The binder covers a patch of β-strands and adjoining loops on its target, a thioesterase domain-containing protein. It is a 76-residue helical minibinder, and it meets this surface with its first two helices and the loop between them. All structures and binding effects described here are computed predictions, not measurements.

Target sequence, possibly one domain of the protein: MSSPKFSQAAEQLMQLRGLGPLAEKMGIQILELSAERAVATMPVEGNTQPLGVLHGGAHVVLGESLGSFAANVWAHPDKFAVGIEVNASHSKSVTSGTVTAVCTALNLGKTLATHEIVISDESGRRLSTVRITNFLKEKKS

Starting binder: SAEERNEMMIAMLKKLIELVEDEDSPKRLFDDKEEFKRDMKAALAEKKEDEGEMGEEGRELLDEFEEKLREYIREN

Here is the predicted structure of the unmutated complex.
Amino acid sequence: MSSPKFSQAAEQLMQLRGLGPLAEKMGIQILELSAERAVATMPVEGNTQPLGVLHGGAHVVLGESLGSFAANVWAHPDKFAVGIEVNASHSKSVTSGTVTAVCTALNLGKTLATHEIVISDESGRRLSTVRITNFLKEKKS
Amino acid sequence: SAEERNEMMIAMLKKLIELVEDEDSPKRLFDDKEEFKRDMKAALAEKKEDEGEMGEEGRELLDEFEEKLREYIREN
């Protein structure tokens, strides 16, 4: 049985929250979302630093956004995720086109979730690796 | 891999210790001290369930996390 691109919890969360204004401003589109795996795209245009390459900070926003959505899918419905640490290693640059972020879970626990996001260009070259740790908090009744 | 799982456990424990030790930044993500204490106790309990899968560094960090959390609870 194949897995849907969006898990049931992911569909519920996207209906409740959407992407948020920063991700929307940056042109981020989520293509797949589950607790263990997520995929998103982001255009280079509009997200460049002054010399015309994709901003290193844009990689971080993309990775943190995608990882936070995946962690919230894991936590739903009883908990929600708060980011407590994000880091990135930028290895290559890109000046045009669309980048693709692939998020995979490194750990899905009761209190902590850790995801890794690999961001690649259209040729499949790895541009950046982002890791995010979320603490999973109980929702207040 | 076992090595990757061990490195991840070490990183998580170090972050938990930082949350307890840092007076300002990480705790602003929690509504109040009672919620923070509850959540850190839950994290400690979960990591204790994983203790058998830890190497020596991980177990030392787990002991440190427990000690720091006890101190925080005593003072707050």

Every mutation is in the binder. Each mutant is built on the running best and compared with it, beginning with the starting design.

Problem: What does E18Q do by removing a negative charge from helix 1?

Solution: Predicted affinity is about the same, and the mutation is not kept. Neither side chain makes steady contact with the target. Elsewhere, the salt bridge from binder E49 to target K110 disappears at no apparent cost.

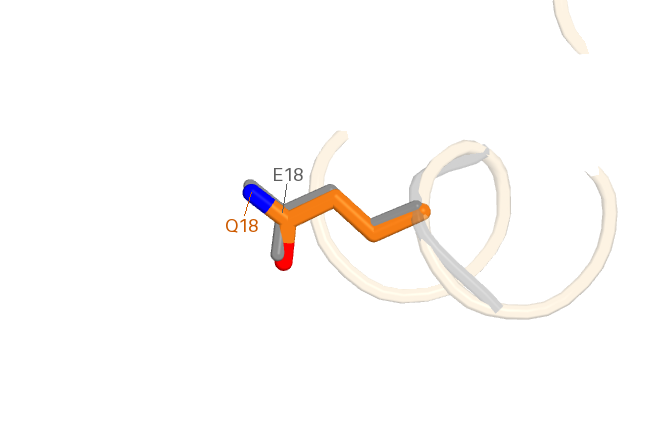
E18Q with no target residue close enough to draw; in the close-ups, the old side chain is gray, the new one orange and target residues blue. These views use one predicted model apiece and draw its polar contacts as dashes; the text counts only contacts that most of the models share.

Problem: How does E60A, which shortens a side chain in helix 3, compare?

Solution: Computed binding is essentially unchanged, so E60 stays. Neither glutamate nor alanine has a steady partner on the target here.

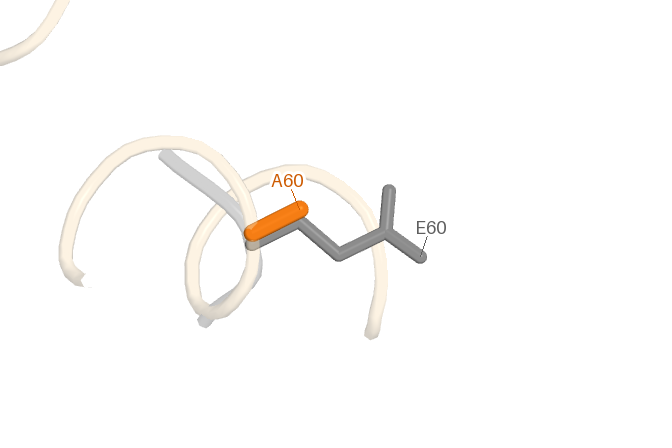
E60A, with no target residue near enough to show.

Problem: What happens when K15Y puts an aromatic ring on helix 1?

Solution: The mutation is predicted to impair binding. K15 lies against target I84 and E85, whereas the tyrosine mutant cannot be placed reliably. Lysine probably suits this mixed pair by offering a flexible hydrocarbon stem and a positive tip.

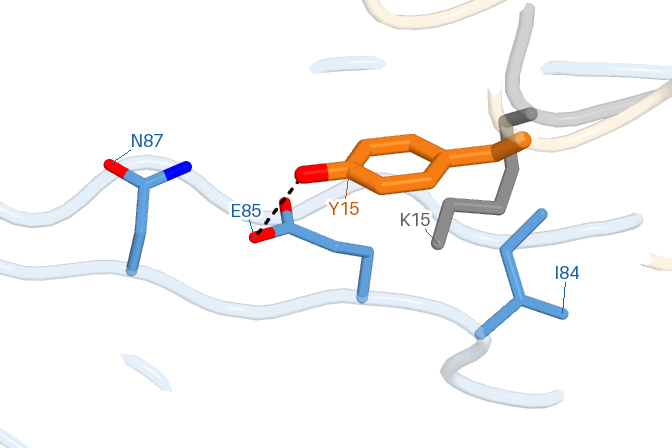
K15Y beside target I84, E85 and N87.

Problem: How does the design respond to E35P in helix 2?

Solution: It comes out behind in the prediction. E35 forms a salt bridge with target K137, and the mutant has no dependable bound position. Proline cannot supply the charge and may also disturb the helix.

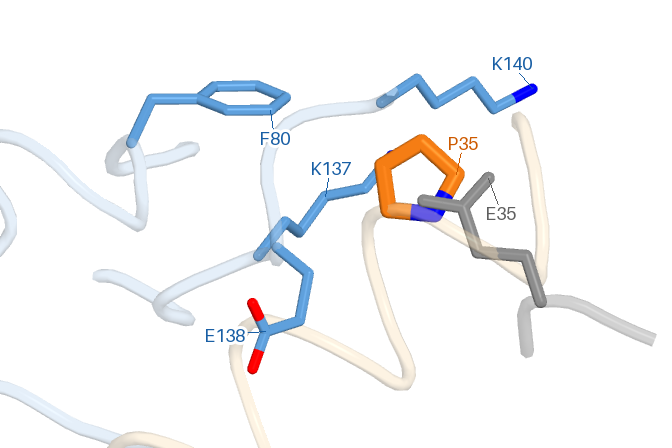
E35P laid onto the earlier design's pose, with target F80, K137, E138 and K140.

Problem: What about E35M, which places a long, neutral side chain at the same position?

Solution: This mutant is less likely to bind, by the model, and its placement is uncertain. Methionine is comfortable in helices but cannot form the salt bridge to target K137, suggesting that helix stability alone is not enough here.

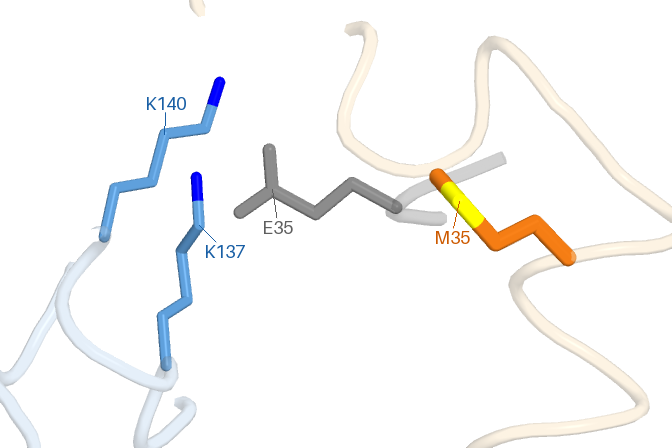
E35M laid onto the earlier design's pose, with target K137 and K140.

Problem: What follows from L16R, which adds a positive charge to helix 1?

Solution: Predicted affinity decreases sharply. L16 nestles against target L112 and F135, while the arginine mutant yields no trustworthy complex. Burying a charge against these nonpolar side chains is probably costly.

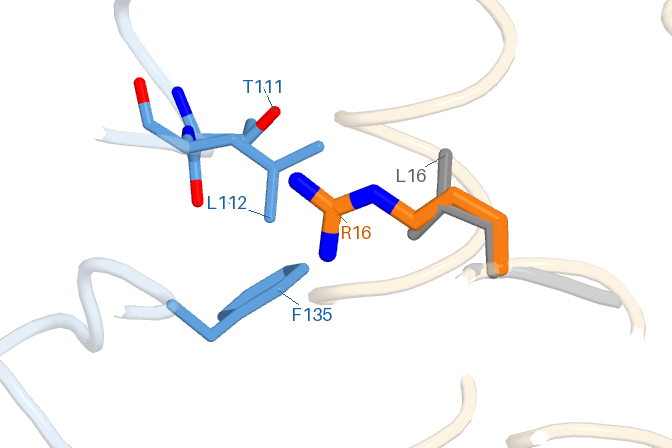
L16R laid onto the earlier design's pose, with target T111, L112 and F135.

Problem: How does E46R, a charge reversal in helix 2, fare?

Solution: Computed binding goes down steeply. E46 rests against target G109 and K110 and hydrogen-bonds to the backbone of K110 and T111, as well as to the T111 side chain. The model cannot settle on a position for the mutant. This loop appears to need a hydrogen-bond acceptor, and arginine is a donor.

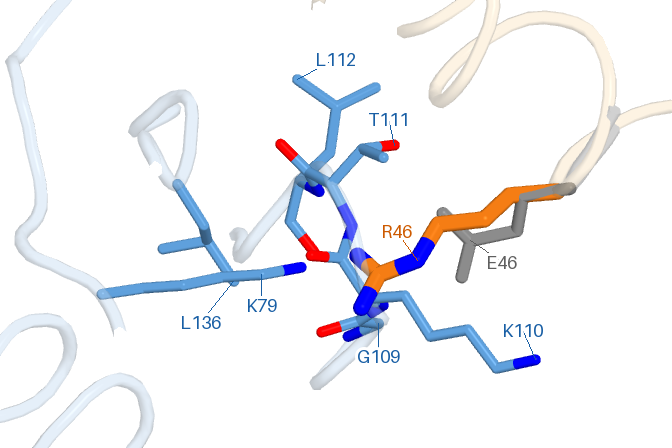
E46R laid onto the earlier design's pose, with target K79, G109, K110, T111, L112 and L136.

Problem: What is the effect of M40E, which introduces an acid into helix 2?

Solution: The mutant comes out far behind in the prediction. M40 leans on the ring of target F135, and with glutamate the binding arrangement is unresolved. A carboxylate would likely lose its surrounding water here without gaining a charged partner.

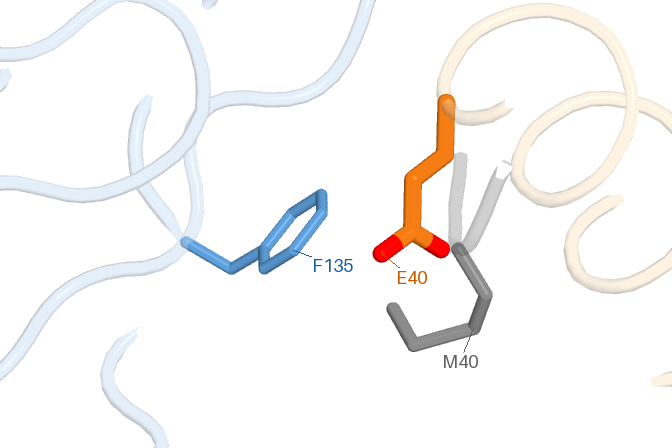
M40E laid onto the earlier design's pose, with target F135.

Problem: Does it matter when L19M exchanges one nonpolar side chain for another in helix 1?

Solution: The prediction hardly moves, and the starting design remains the running best. L19 only grazes target I84. Methionine makes fuller contact with it, and binder L29 picks up target V82, but these additions bring no clear predicted benefit.

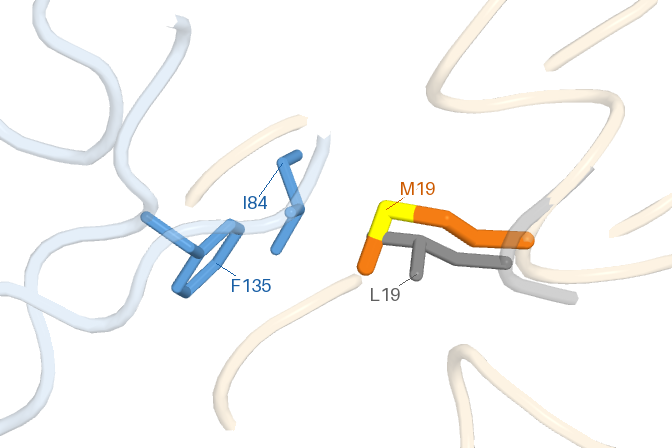
L19M beside target I84 and F135.

Problem: What does F30W do by enlarging an aromatic side chain in the loop after helix 1?

Solution: It is predicted to improve binding and becomes the running best. Both rings sit against target F135 and K137, so no new partner explains the gain. Tryptophan's broader face may simply cover the same surface more fully.

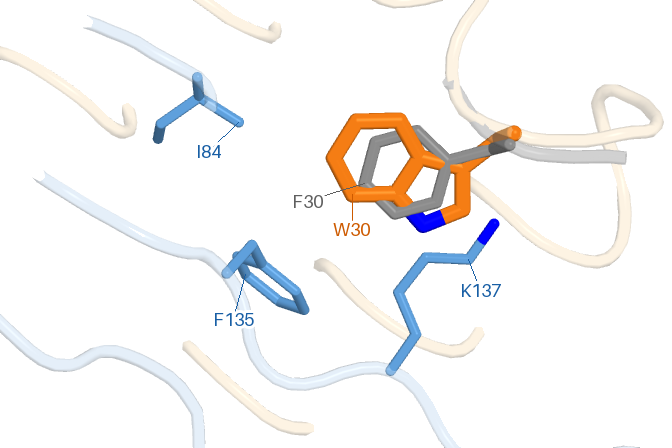
F30W beside target I84, F135 and K137.

Problem: With W30 in place, how does A42Q in helix 2 compare?

Solution: Predicted affinity decreases. A42 only brushes target T111, and glutamine brushes T111 and E138 without forming a steady interaction. These faint contacts do not explain the loss.

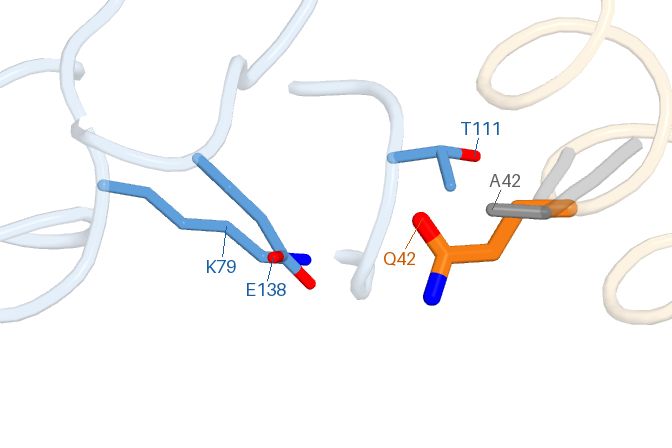
A42Q beside target K79, T111 and E138.

Problem: What happens when E46F replaces an acid in helix 2 with an aromatic ring?

Solution: The mutant is much less likely to bind, by the model, and has no reliable placement. Phenylalanine cannot reproduce glutamate's hydrogen bonds to target K110 and T111. Together with E46R, this suggests that the loop needs acceptor oxygens, for which bulk is no substitute.

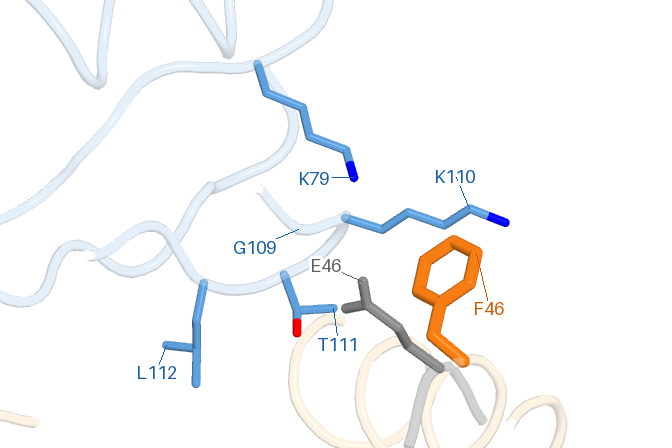
E46F beside target K79, G109, K110, T111 and L112.

Problem: Farther along helix 2, what comes of reversing a charge with E49R?

Solution: Computed binding goes down. E49 forms a salt bridge with target K110, whereas arginine brings a positive charge close to that lysine. Because the bridge vanished harmlessly in the E18Q mutant, repulsion seems the likelier cause.

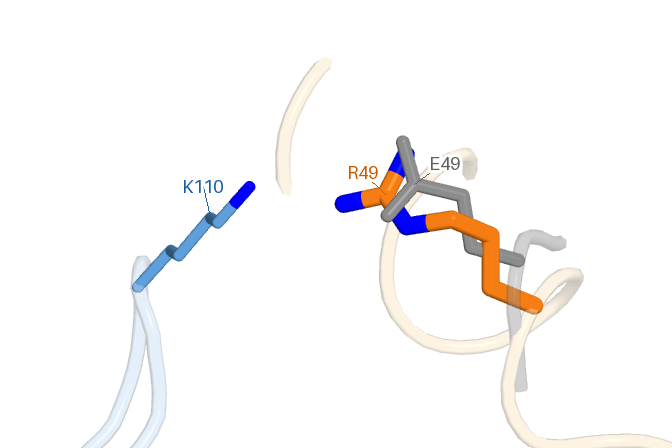
E49R beside target K110.

Problem: How does E35D, which keeps the charge but shortens the side chain, perform?

Solution: It is predicted to impair binding. Aspartate retains the salt bridge to target K137, so the contacts alone do not account for the decline. With proline and methionine also behind, glutamate may offer the most suitable combination of charge, reach and helix preference.

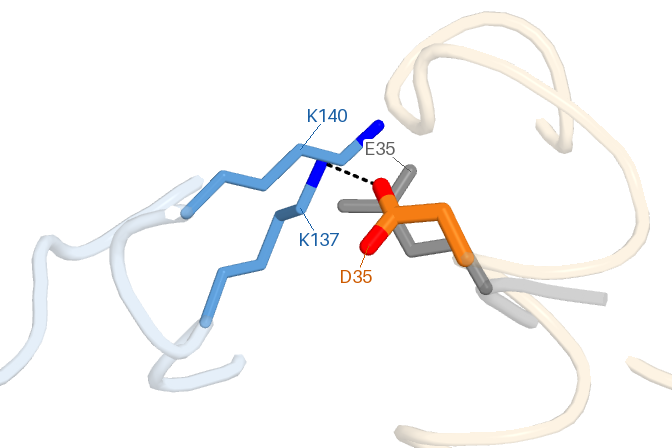
E35D beside target K137 and K140.

Problem: What results when L19G removes a side chain from helix 1?

Solution: The mutant comes out behind in the prediction. In the running best, L19 rests against target I84. Glycine loses that contact, and the bridge from binder E49 to target K110 also goes. Since methionine was tolerated, this position probably needs some nonpolar bulk, and glycine may loosen the helix as well.

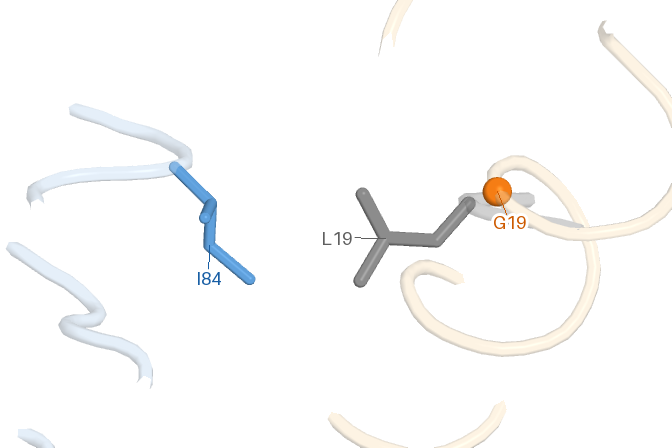
L19G beside target I84.

Problem: What does L29F do by adding a ring to the loop after helix 1?

Solution: Predicted affinity increases, and the running best now carries F30W+L29F. Leucine touches target V82, while phenylalanine extends across V82, G83 and I84. Both make a backbone hydrogen bond to target K137. Because G83 has no side chain, it plausibly leaves room for a flat ring. The gain comes even though binder W30 loses contact with target K137, and binder A43 with target T111.

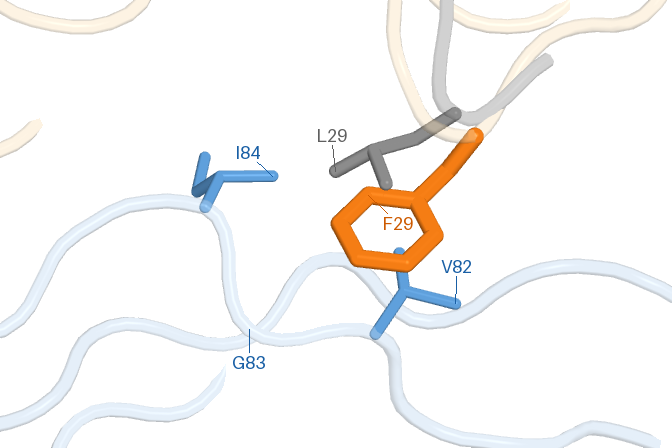
L29F beside target V82, G83 and I84.

Problem: How does the design take M12F, which puts a ring in helix 1?

Solution: Computed binding goes down. M12 contacts target N107 and L112, and phenylalanine adds T114 and T133. The binder's W30 and A43 regain the contacts just lost, while its E46 loses target G109. The ring may be a poor match for these mostly polar neighbors, despite touching more of them.

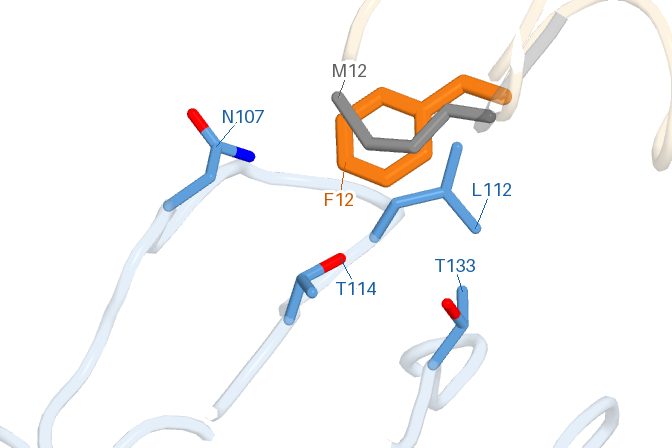
M12F beside target N107, L112, T114 and T133.

Problem: What about M12Q, which places an amide at that position?

Solution: This mutant comes out far ahead in the prediction, making F30W+L29F+M12Q the running best. Glutamine keeps methionine's contact with target L112 and adds hydrogen bonds to target N107 and T114. It is close to methionine in size and probably succeeds by satisfying polar groups that methionine and phenylalanine can only cover.

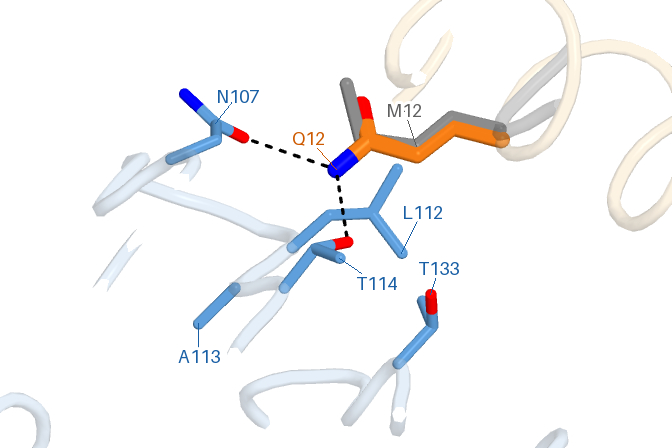
M12Q beside target N107, L112, A113, T114 and T133.

Problem: One turn earlier in helix 1, what is the effect of M8R?

Solution: Predicted affinity decreases greatly, and M8 stays. Methionine lies across target L106, N107 and T114. Arginine still touches L106 and hydrogen-bonds to its backbone, but loses the other two. Binder L16 gains contact with target F135, and binder A43 with target T111, yet these additions apparently cannot offset the poorer fit of a charged side chain here.

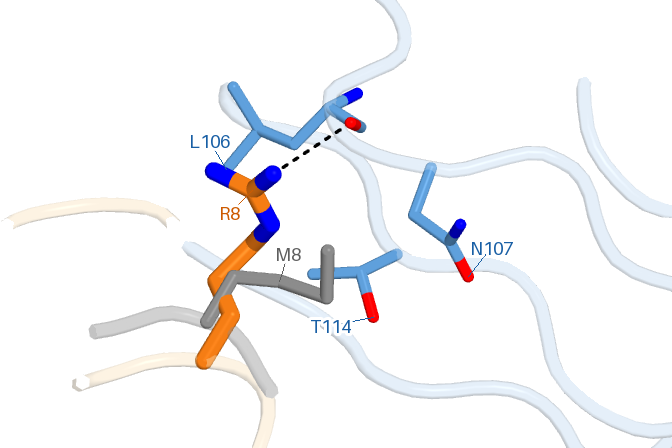
M8R beside target L106, N107 and T114.

The best design overall is F30W+L29F+M12Q. It is far ahead of the starting design in predicted binding, and its interface is modelled with confidence.

Final binder: SAEERNEMMIAQLKKLIELVEDEDSPKRFWDDKEEFKRDMKAALAEKKEDEGEMGEEGRELLDEFEEKLREYIREN

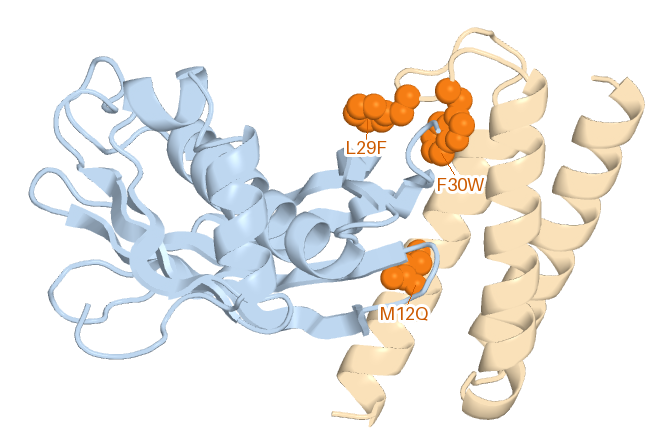
The whole final complex, with the target pale blue, the binder pale orange and side chains that differ from the start as orange spheres.

Against this target, the predictions favor nonpolar cover over the strands, combined with well-matched polar contacts. In the final design, aromatic F29 covers target V82 and G83, and W30 covers target I84 and F135. Binder D39, M40 and A43 also surround F135, while L16 meets target L112 and M8 spans target L106, N107 and T114. Binder positions 8, 16 and 40 do best in the model with their nonpolar side chains, and position 19 with leucine or methionine.

Among polar contacts, the predictions favor glutamine at binder position 12 to hydrogen-bond with target N107 and T114, and lysine at 15 beside target I84 and E85. They also favor glutamate at 35 to pair with target K137, and glutamate at 46 to accept hydrogen bonds from the loop at target K110 and T111.

The changes to avoid, by the model, are charges at binder positions 8, 16 and 40, rings at 12, 15 and 46, and positive side chains near target K110. Glycine at 19, glutamine at 42 and even the conservative aspartate at 35 also lower predicted affinity. Throughout, matching the chemistry of the target surface appears to matter more than simply touching more of it.